Tuning a minibinder against a bacterial nitroreductase-domain protein

The target, a nitroreductase domain-containing protein from an Acidiferrobacteraceae bacterium: MTNETLQIIKTRRVVRMMTGEPVARTNIEQILEAARWAPVGGNQRFLRFVVAEDPKLINLIRMVSPGMIQRPQVIITICADWDKFRKNKVKGHDRSSYIDVGTAMQTMLLASHSLELGSGPVTSFNKISVGIMLNLPSHVTPELMVCVGHPASGYQMPMAPKQKITWESLVDWGRVS

The starting binder, 63 residues long: MSLEDEFTDLHKEFTFVDEDDEIQKKLGKLAKKIYKNGGDFDEEEKKAFEKIKKLAEKKEKER

Structure prediction before any mutation:
């Protein structure tokens, strides 16, 4: 018996081949709604999402994004608003800002897969170039991009990684032995 | 072919990985202008575009 959420988690893979068909706006909205539900550290809401759907803009972004091997129909850029981050600081460690970026990213990847869309994260890109292309104010920086599109016909994603790494091999119970 | 098309086509051949801040700024400004204005560049912007094209061609020859 397979839990539906766990099945989505275990079957999601980076999609490298996309058809070029438009992604329905309602699907984009569902992915963004999922990102809104992602947990945030310290009750701080400093993430902003910039959605690029125009093929012309997408092509320009791809020019400066070597990690973007896909030809997506949607790019969702996860941005950090540092003015909001500074205003809402909670005493303690501030590294949670990048944890929140990653949490939103993975939530969007899982949501995309559950909608039968292909997706992939992009971290290798020219942040200054992308920030200018998206007309971001100086206190807002692009931290990660999520590509979304329809998987190409006949493209089969692996059901499991080729490396036979078990979760047990990654775990120490209690303390490192 | 328009400057817009030509700038966009650079993506097919060249990816500007780890470019310094000044090159990133120039790329971003030119792309933003292409997106908003359809590629109607003044003379300084055309010169900047030509320098970026030469850099891309130089990198291609070194591969």
């Amino acid at each position: 018996m397979t839990n539906e959420t766990l099945q989505i988690i275990k079957t999601r893979r980076v999609v490298r081949m996309m058809t070029g068909e438009p992604v329905a706006r309602t699907n984009i909205e569902q992915i963004l709604e999922a990102a809104r539900w992602a947990p945030v550290g310290g009750n701080q809401r400093f993430l902003r999402f910039v959605v690029a759907e125009d093929p012309k803009l997408i092509n320009l972004i791809r020019m400066v994004s070597p990690g973007m091997i896909q030809r997506p129909q949607v790019i969702i850029t996860i941005c950090a608003d540092w003015d909001k981050f500074r205003k809402n600081k909670v005493k303690g460690h501030d590294r949670s800002s990048y944890i929140d970026v990653g949490t939103a990213m993975q939530t969007m990847l899982l949501a995309s897969h559950s909608l039968e869309l292909g997706s992939g994260p992009v971290t290798s890109f020219n942040k200054i170039s992308v920030g200018i292309m998206l007309n971001l104010p100086s206190h807002v920086t692009p931290e990660l991009m999520v590509c979304v599109g329809h998987p190409a016909s006949g493209y089969q994603m692996p059901m499991a990684p080729k490396q036979k790494i078990t979760w047990e091999s990654l775990v120490d119970w209690g303390r490192v032995s | 072919m328009s400057l817009e098309d030509e700038f966009t086509d650079l993506h097919k051949e060249f990816t500007f990985v780890d470019e310094d801040d000044e090159i990133q700024k120039k790329l971003g400004k030119l792309a933003k202008k292409i997106y908003k204005n359809g590629g109607d560049f003044d003379e300084e912007e055309k010169k900047a575009f030509e320098k970026i094209k030469k850099l891309a061609e130089k990198k291609e020859k070194e591969r």

The site centres on two helical stretches of the target. One presents Leu57, Leu60, Met63 and Val64, the other Ile128, Ser129, Ile132 and Met133. Loops supply the polar residues Asp54, Arg71, Asn126 and Asn135. The binder meets this largely hydrophobic surface mainly with its first and third helices.

All structures and binding changes here are computed, and none has been observed experimentally. Each round edits the parent, meaning the best design so far, and is compared with it.

Round 1 tries G28P, which scores below the parent. Gly28, in the binder's third helix, only grazes target Ser129, Ile132 and Met133, and the proline variant cannot be placed reliably. Proline adds bulk and lacks the backbone NH that a helix needs, so either crowding or distortion could be responsible.

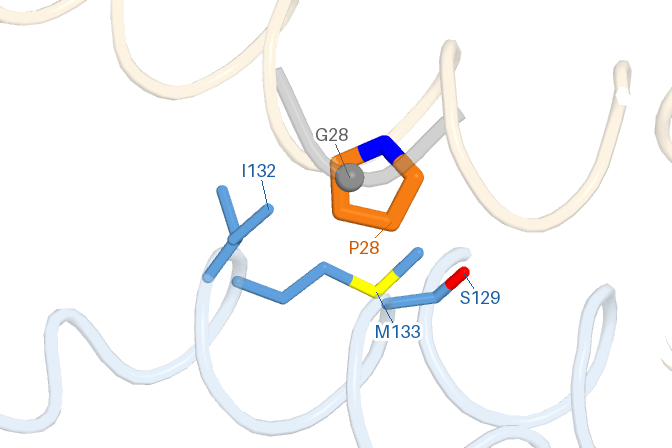
G28P overlaid on the parent's pose near Ser129, Ile132 and Met133, with the old side chain gray, the new one orange and target residues blue. Dashes in these pictures mark polar contacts in a single prediction; the discussion ignores those that don't recur across predictions.

With Q24Y in round 2, predicted affinity decreases. Binder Gln24 rests against target Asn126 and Ile128, hydrogen bonds to the Ile128 backbone, and uses its own backbone to bond with Ser129. The tyrosine variant's position is uncertain. A rigid ring probably cannot reproduce the fit of glutamine's slender, flexible amide.

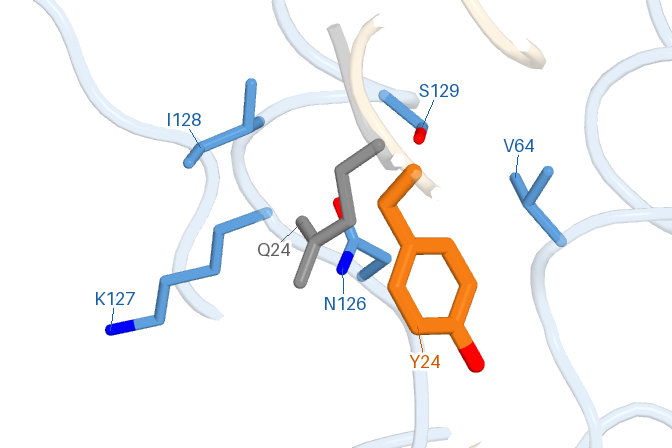
Q24Y beside target Asn126, Lys127, Ile128 and Ser129.

Round 3 combines H11E+T15E and ranks worse, with no dependable binding geometry. In the parent, His11 of the first helix lies against target Met63 and hydrogen bonds to its backbone, while Thr15 has no lasting contact. Glutamate would be a poor donor for that bond, but the pair does not tell us which edit matters.

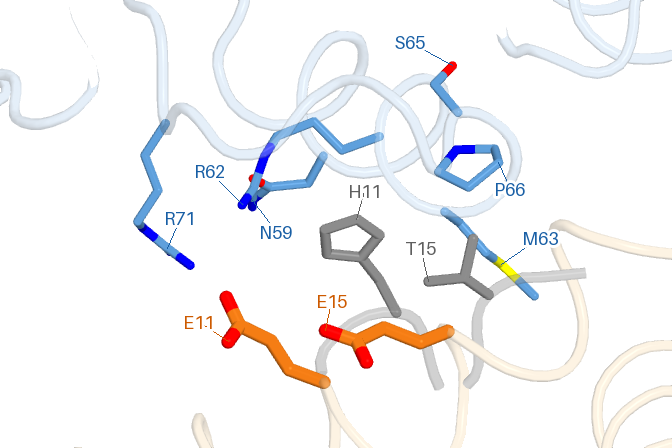
H11E+T15E overlaid on the parent's pose near target Arg62, Met63, Pro66 and Arg71.

The predicted effect of G28Q, in round 4, is negative, and the arrangement of the complex is unresolved. Glutamine suits helices well, so limited room where glycine skims target Ser129, Ile132 and Met133 would better explain this result and the proline one together.

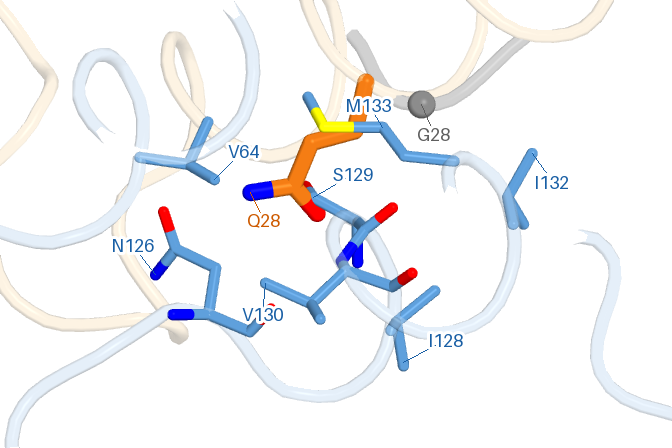
G28Q overlaid on the parent's pose near target Ser129, Ile132 and Met133.

In round 5, Y35N weakens the modelled interaction. Tyr35, in the binder's third helix, covers target Leu57 and Leu60 and hydrogen bonds to Asp54. The variant has no trustworthy placement. Asparagine can form hydrogen bonds, but it probably lacks both the reach and the broad nonpolar face of tyrosine.

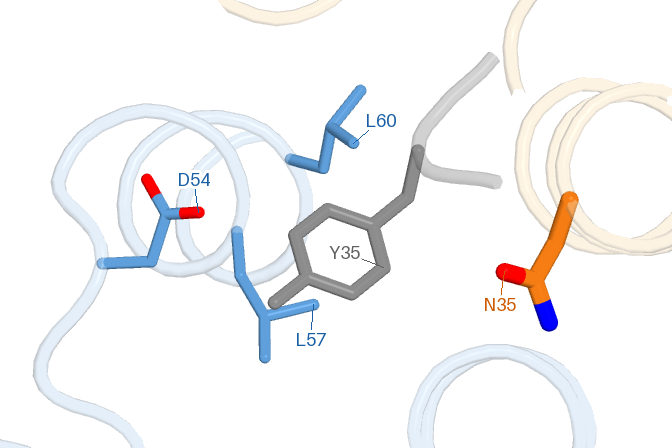
Y35N overlaid on the parent's pose by target Asp54, Leu57 and Leu60.

Round 6, G28H+Y35T, scores below the parent and leaves the docking in doubt. It puts a ring where glycine sat close to the target, and removes the ring that spanned target Asp54, Leu57 and Leu60. Either change could be costly, and their effects cannot be separated.

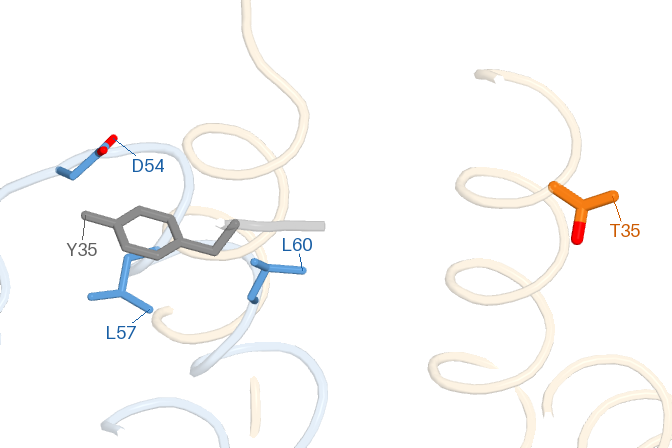
The Y35T edit overlaid on the parent's pose by target Asp54, Leu57 and Leu60.

Next comes L10R in round 7, and it ranks worse. Leu10, in the binder's first helix, makes nonpolar contact with target Met63. Where the arginine ends up is unclear, though a charged group that favors water is plausibly a poor partner for methionine.

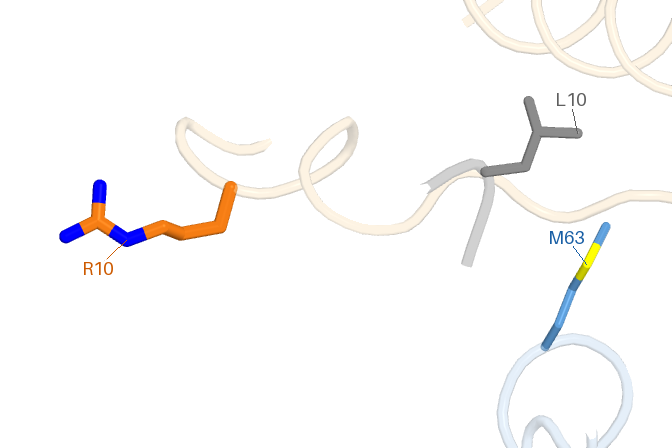
L10R overlaid on the parent's pose next to target Met63.

Predicted affinity decreases with G28D in round 8, again without a reliable structure. Aspartate would bring charge as well as bulk toward target Ile132 and Met133. Since chemically diverse replacements for glycine all fare poorly, lack of space is the simplest inference.

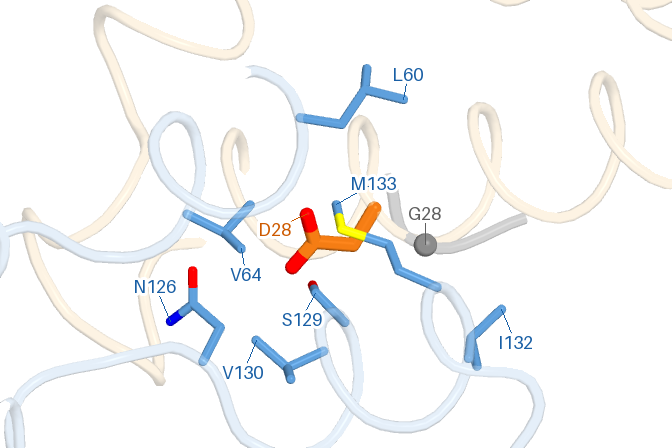
G28D overlaid on the parent's pose near target Ser129, Ile132 and Met133.

Round 9 pairs E4W+Y35N, and the predicted effect is negative. Binder Glu4 has no persistent target contact in the parent, and the variant's geometry is uncertain. Y35N is already unfavorable alone, so we learn only that tryptophan does not make up for it.

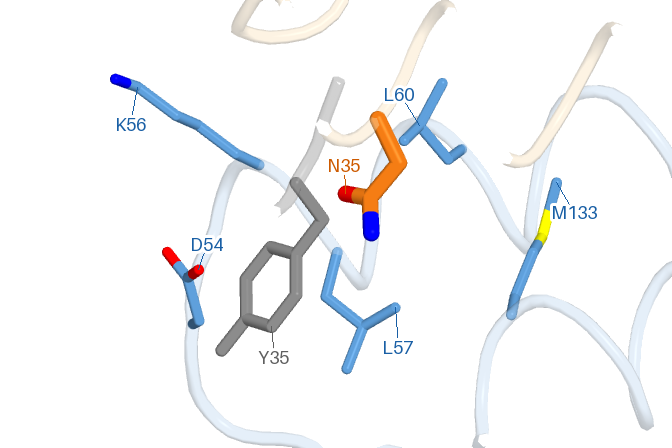
The Y35N edit near target Asp54, Lys56, Leu57 and Leu60.

In round 10, A31L makes the modelled interaction much stronger. Ala31, in the binder's third helix, touches target Leu60 and Met133. Leucine keeps Met133 and trades Leu60 for Met63 and Val64, probably filling hydrophobic space that a methyl group leaves empty. Elsewhere, binder His11 gains a hydrogen bond to the backbone of target Met68, and binder Phe41 and Phe49 meet Met63, suggesting a wider adjustment. This variant becomes the parent.

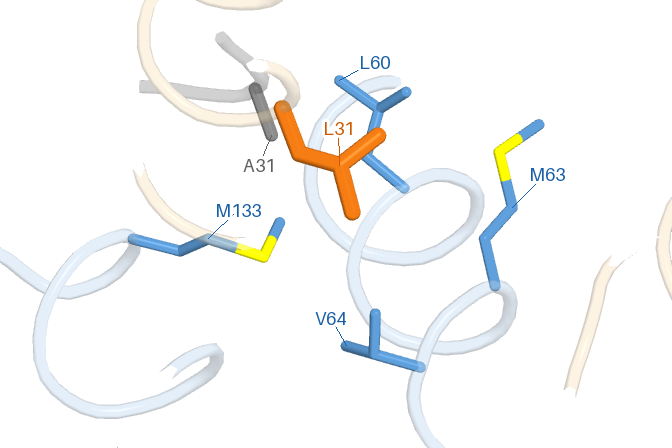
A31L among target Leu60, Met63, Val64 and Met133.

Round 11 introduces F7V+D21E, which scores above the parent. Binder Phe7 now lies against target Asn59, whereas the smaller valine contacts Met63, a more natural nonpolar partner. Binder Glu21 touches Ile128 just as aspartate did. Meanwhile, binder Thr8 loses a hydrogen bond to Arg71, His11 leaves Arg62, and Leu31 leaves Met63. These mixed changes do not clearly explain the gain, and neither edit can be credited alone. Both are carried forward with A31L.

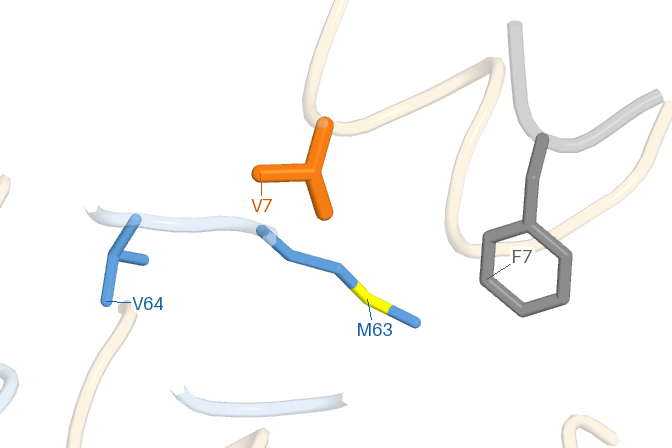
The F7V edit near target Met63 and Val64, with the old binder overlaid on the new pose.

Y35E+F49N, in round 12, ranks far worse. The parent's Tyr35 hydrogen bonds to target Asp54 and lies across Lys56, Leu57 and Leu60. Glutamate retains only Leu60 and brings its negative charge close to that of Asp54. Position 49, in the binder's fourth helix, has no stable target contact before or after. Binder Leu31 picks up Leu60, evidently without compensating.

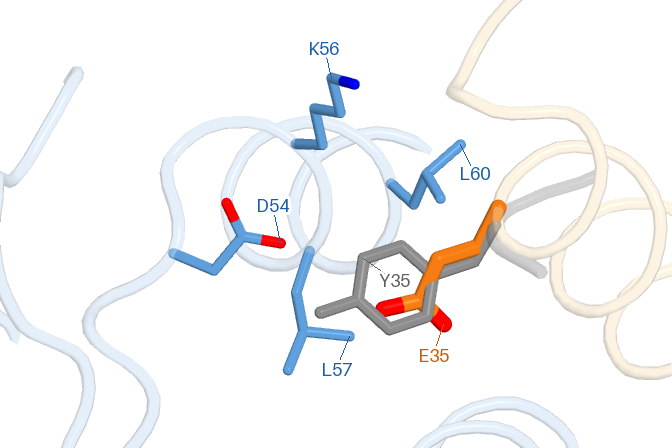
The Y35E edit beside target Asp54, Lys56, Leu57 and Leu60.

Round 13 takes Y35E alone, and predicted affinity decreases sharply. Glutamate again keeps only target Leu60, this time without the close approach to Asp54. Charge repulsion therefore need not be the main cause. Losing the ring's coverage and hydrogen bond fits better, and also accounts for the asparagine and threonine variants.

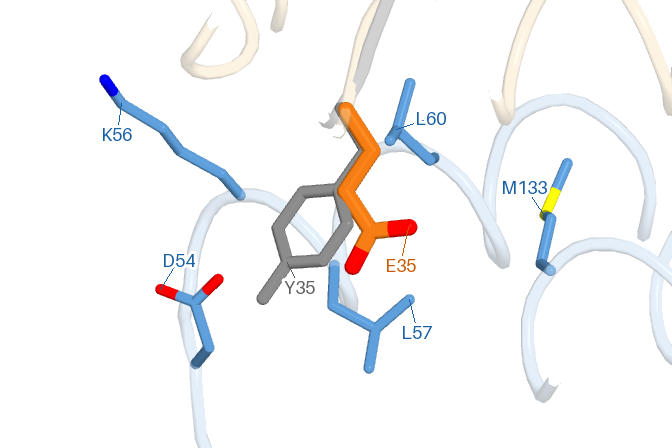
Y35E near target Asp54, Lys56, Leu57, Leu60 and Met133.

For K46E+F49N in round 14, the predicted effect is negative. Both positions belong to the binder's fourth helix, and neither consistently touches the target in parent or variant. Binder Leu31 regains target Met63, so the contacts do not explain the decline.

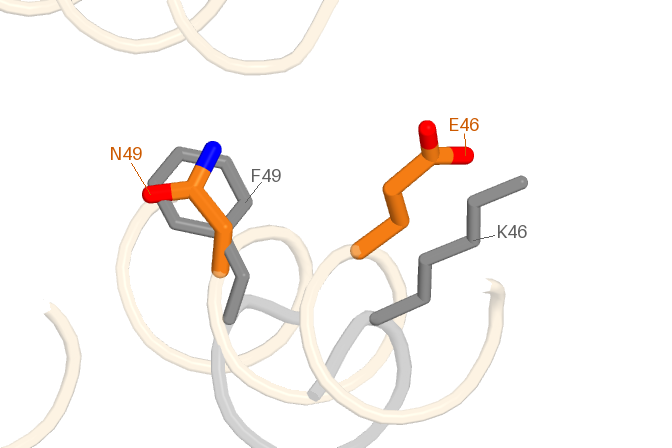
K46E+F49N, with no target residue close enough to be drawn.

Round 15, D5E+Y35E, scores far below the parent and yields no credible placement. Binder Asp5 has no regular target partner, while Tyr35 has its usual hold around Asp54 and Leu57. Y35E alone causes a large predicted loss, so there is no need to blame D5E.

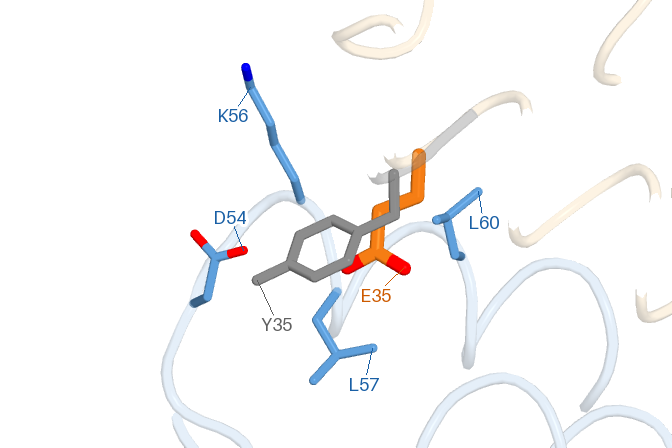
The Y35E edit by target Asp54, Lys56, Leu57 and Leu60.

With F49N alone in round 16, the modelled interaction gets much weaker. Neither phenylalanine nor asparagine holds a target contact here, so any explanation is indirect. The ring may support the binder's own hydrophobic core, and asparagine is also a poor helix former. The milder loss in round 14 hints that K46E offsets some of the cost, though the contacts do not show how.

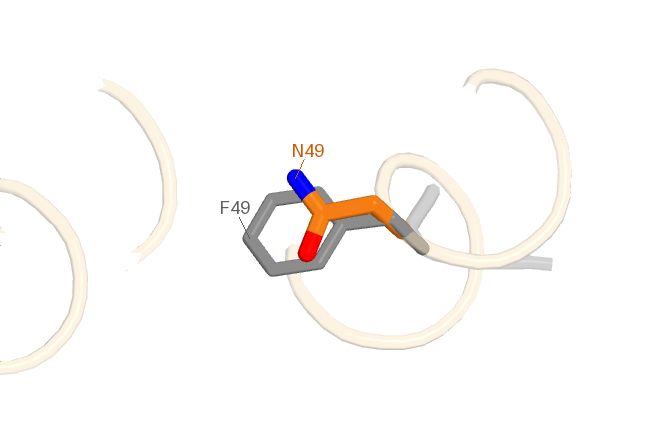
F49N, with no target residue near enough to be shown.

The best design overall comes from round 11 and carries F7V+D21E+A31L. It ranks far better than the start, and its interface is predicted with confidence.

Its sequence: MSLEDEVTDLHKEFTFVDEDEEIQKKLGKLLKKIYKNGGDFDEEEKKAFEKIKKLAEKKEKER

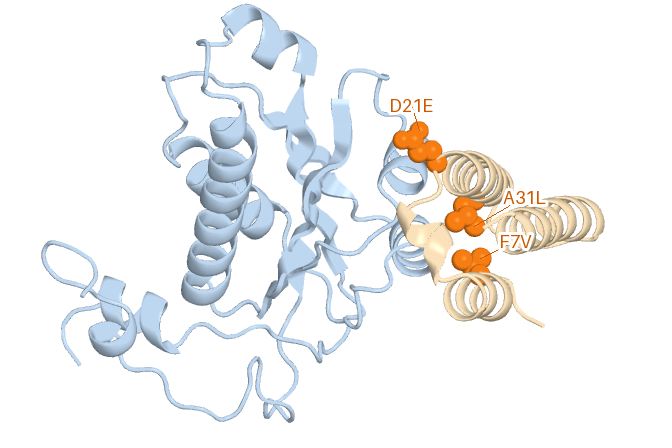
The final complex, with the target pale blue, the binder pale orange and side chains that differ from the start as orange spheres.

The predictions favor a binder whose third helix carries the interface. Position 31 does better with leucine than alanine, ending up against target Met133 while neighbouring Leu27 covers Val64. Position 35 favors tyrosine, whose ring spans target Lys56, Leu57 and Leu60 and whose hydroxyl can reach Asp54. Binder Gln24 supplies hydrogen bonds to the target backbone at Lys127 and Ile128, and Lys32 bonds to Asn135 while joining Lys25 and Lys29 around Ile132.

On the first helix, the favored design sets nonpolar Leu3 and Val7 against target Met63, pairs Glu4 with Arg62 and Arg71 through salt bridges, and hydrogen bonds His11 to Asn126. Valine at 7 and glutamate at 21 are supported only as a pair. The predictions argue against replacing the binder's Gly28, putting tyrosine at 24 or arginine at 10, or exchanging Tyr35 for a smaller polar or acidic residue. They also favor keeping Phe49, even though it makes no lasting contact with the target in the final design.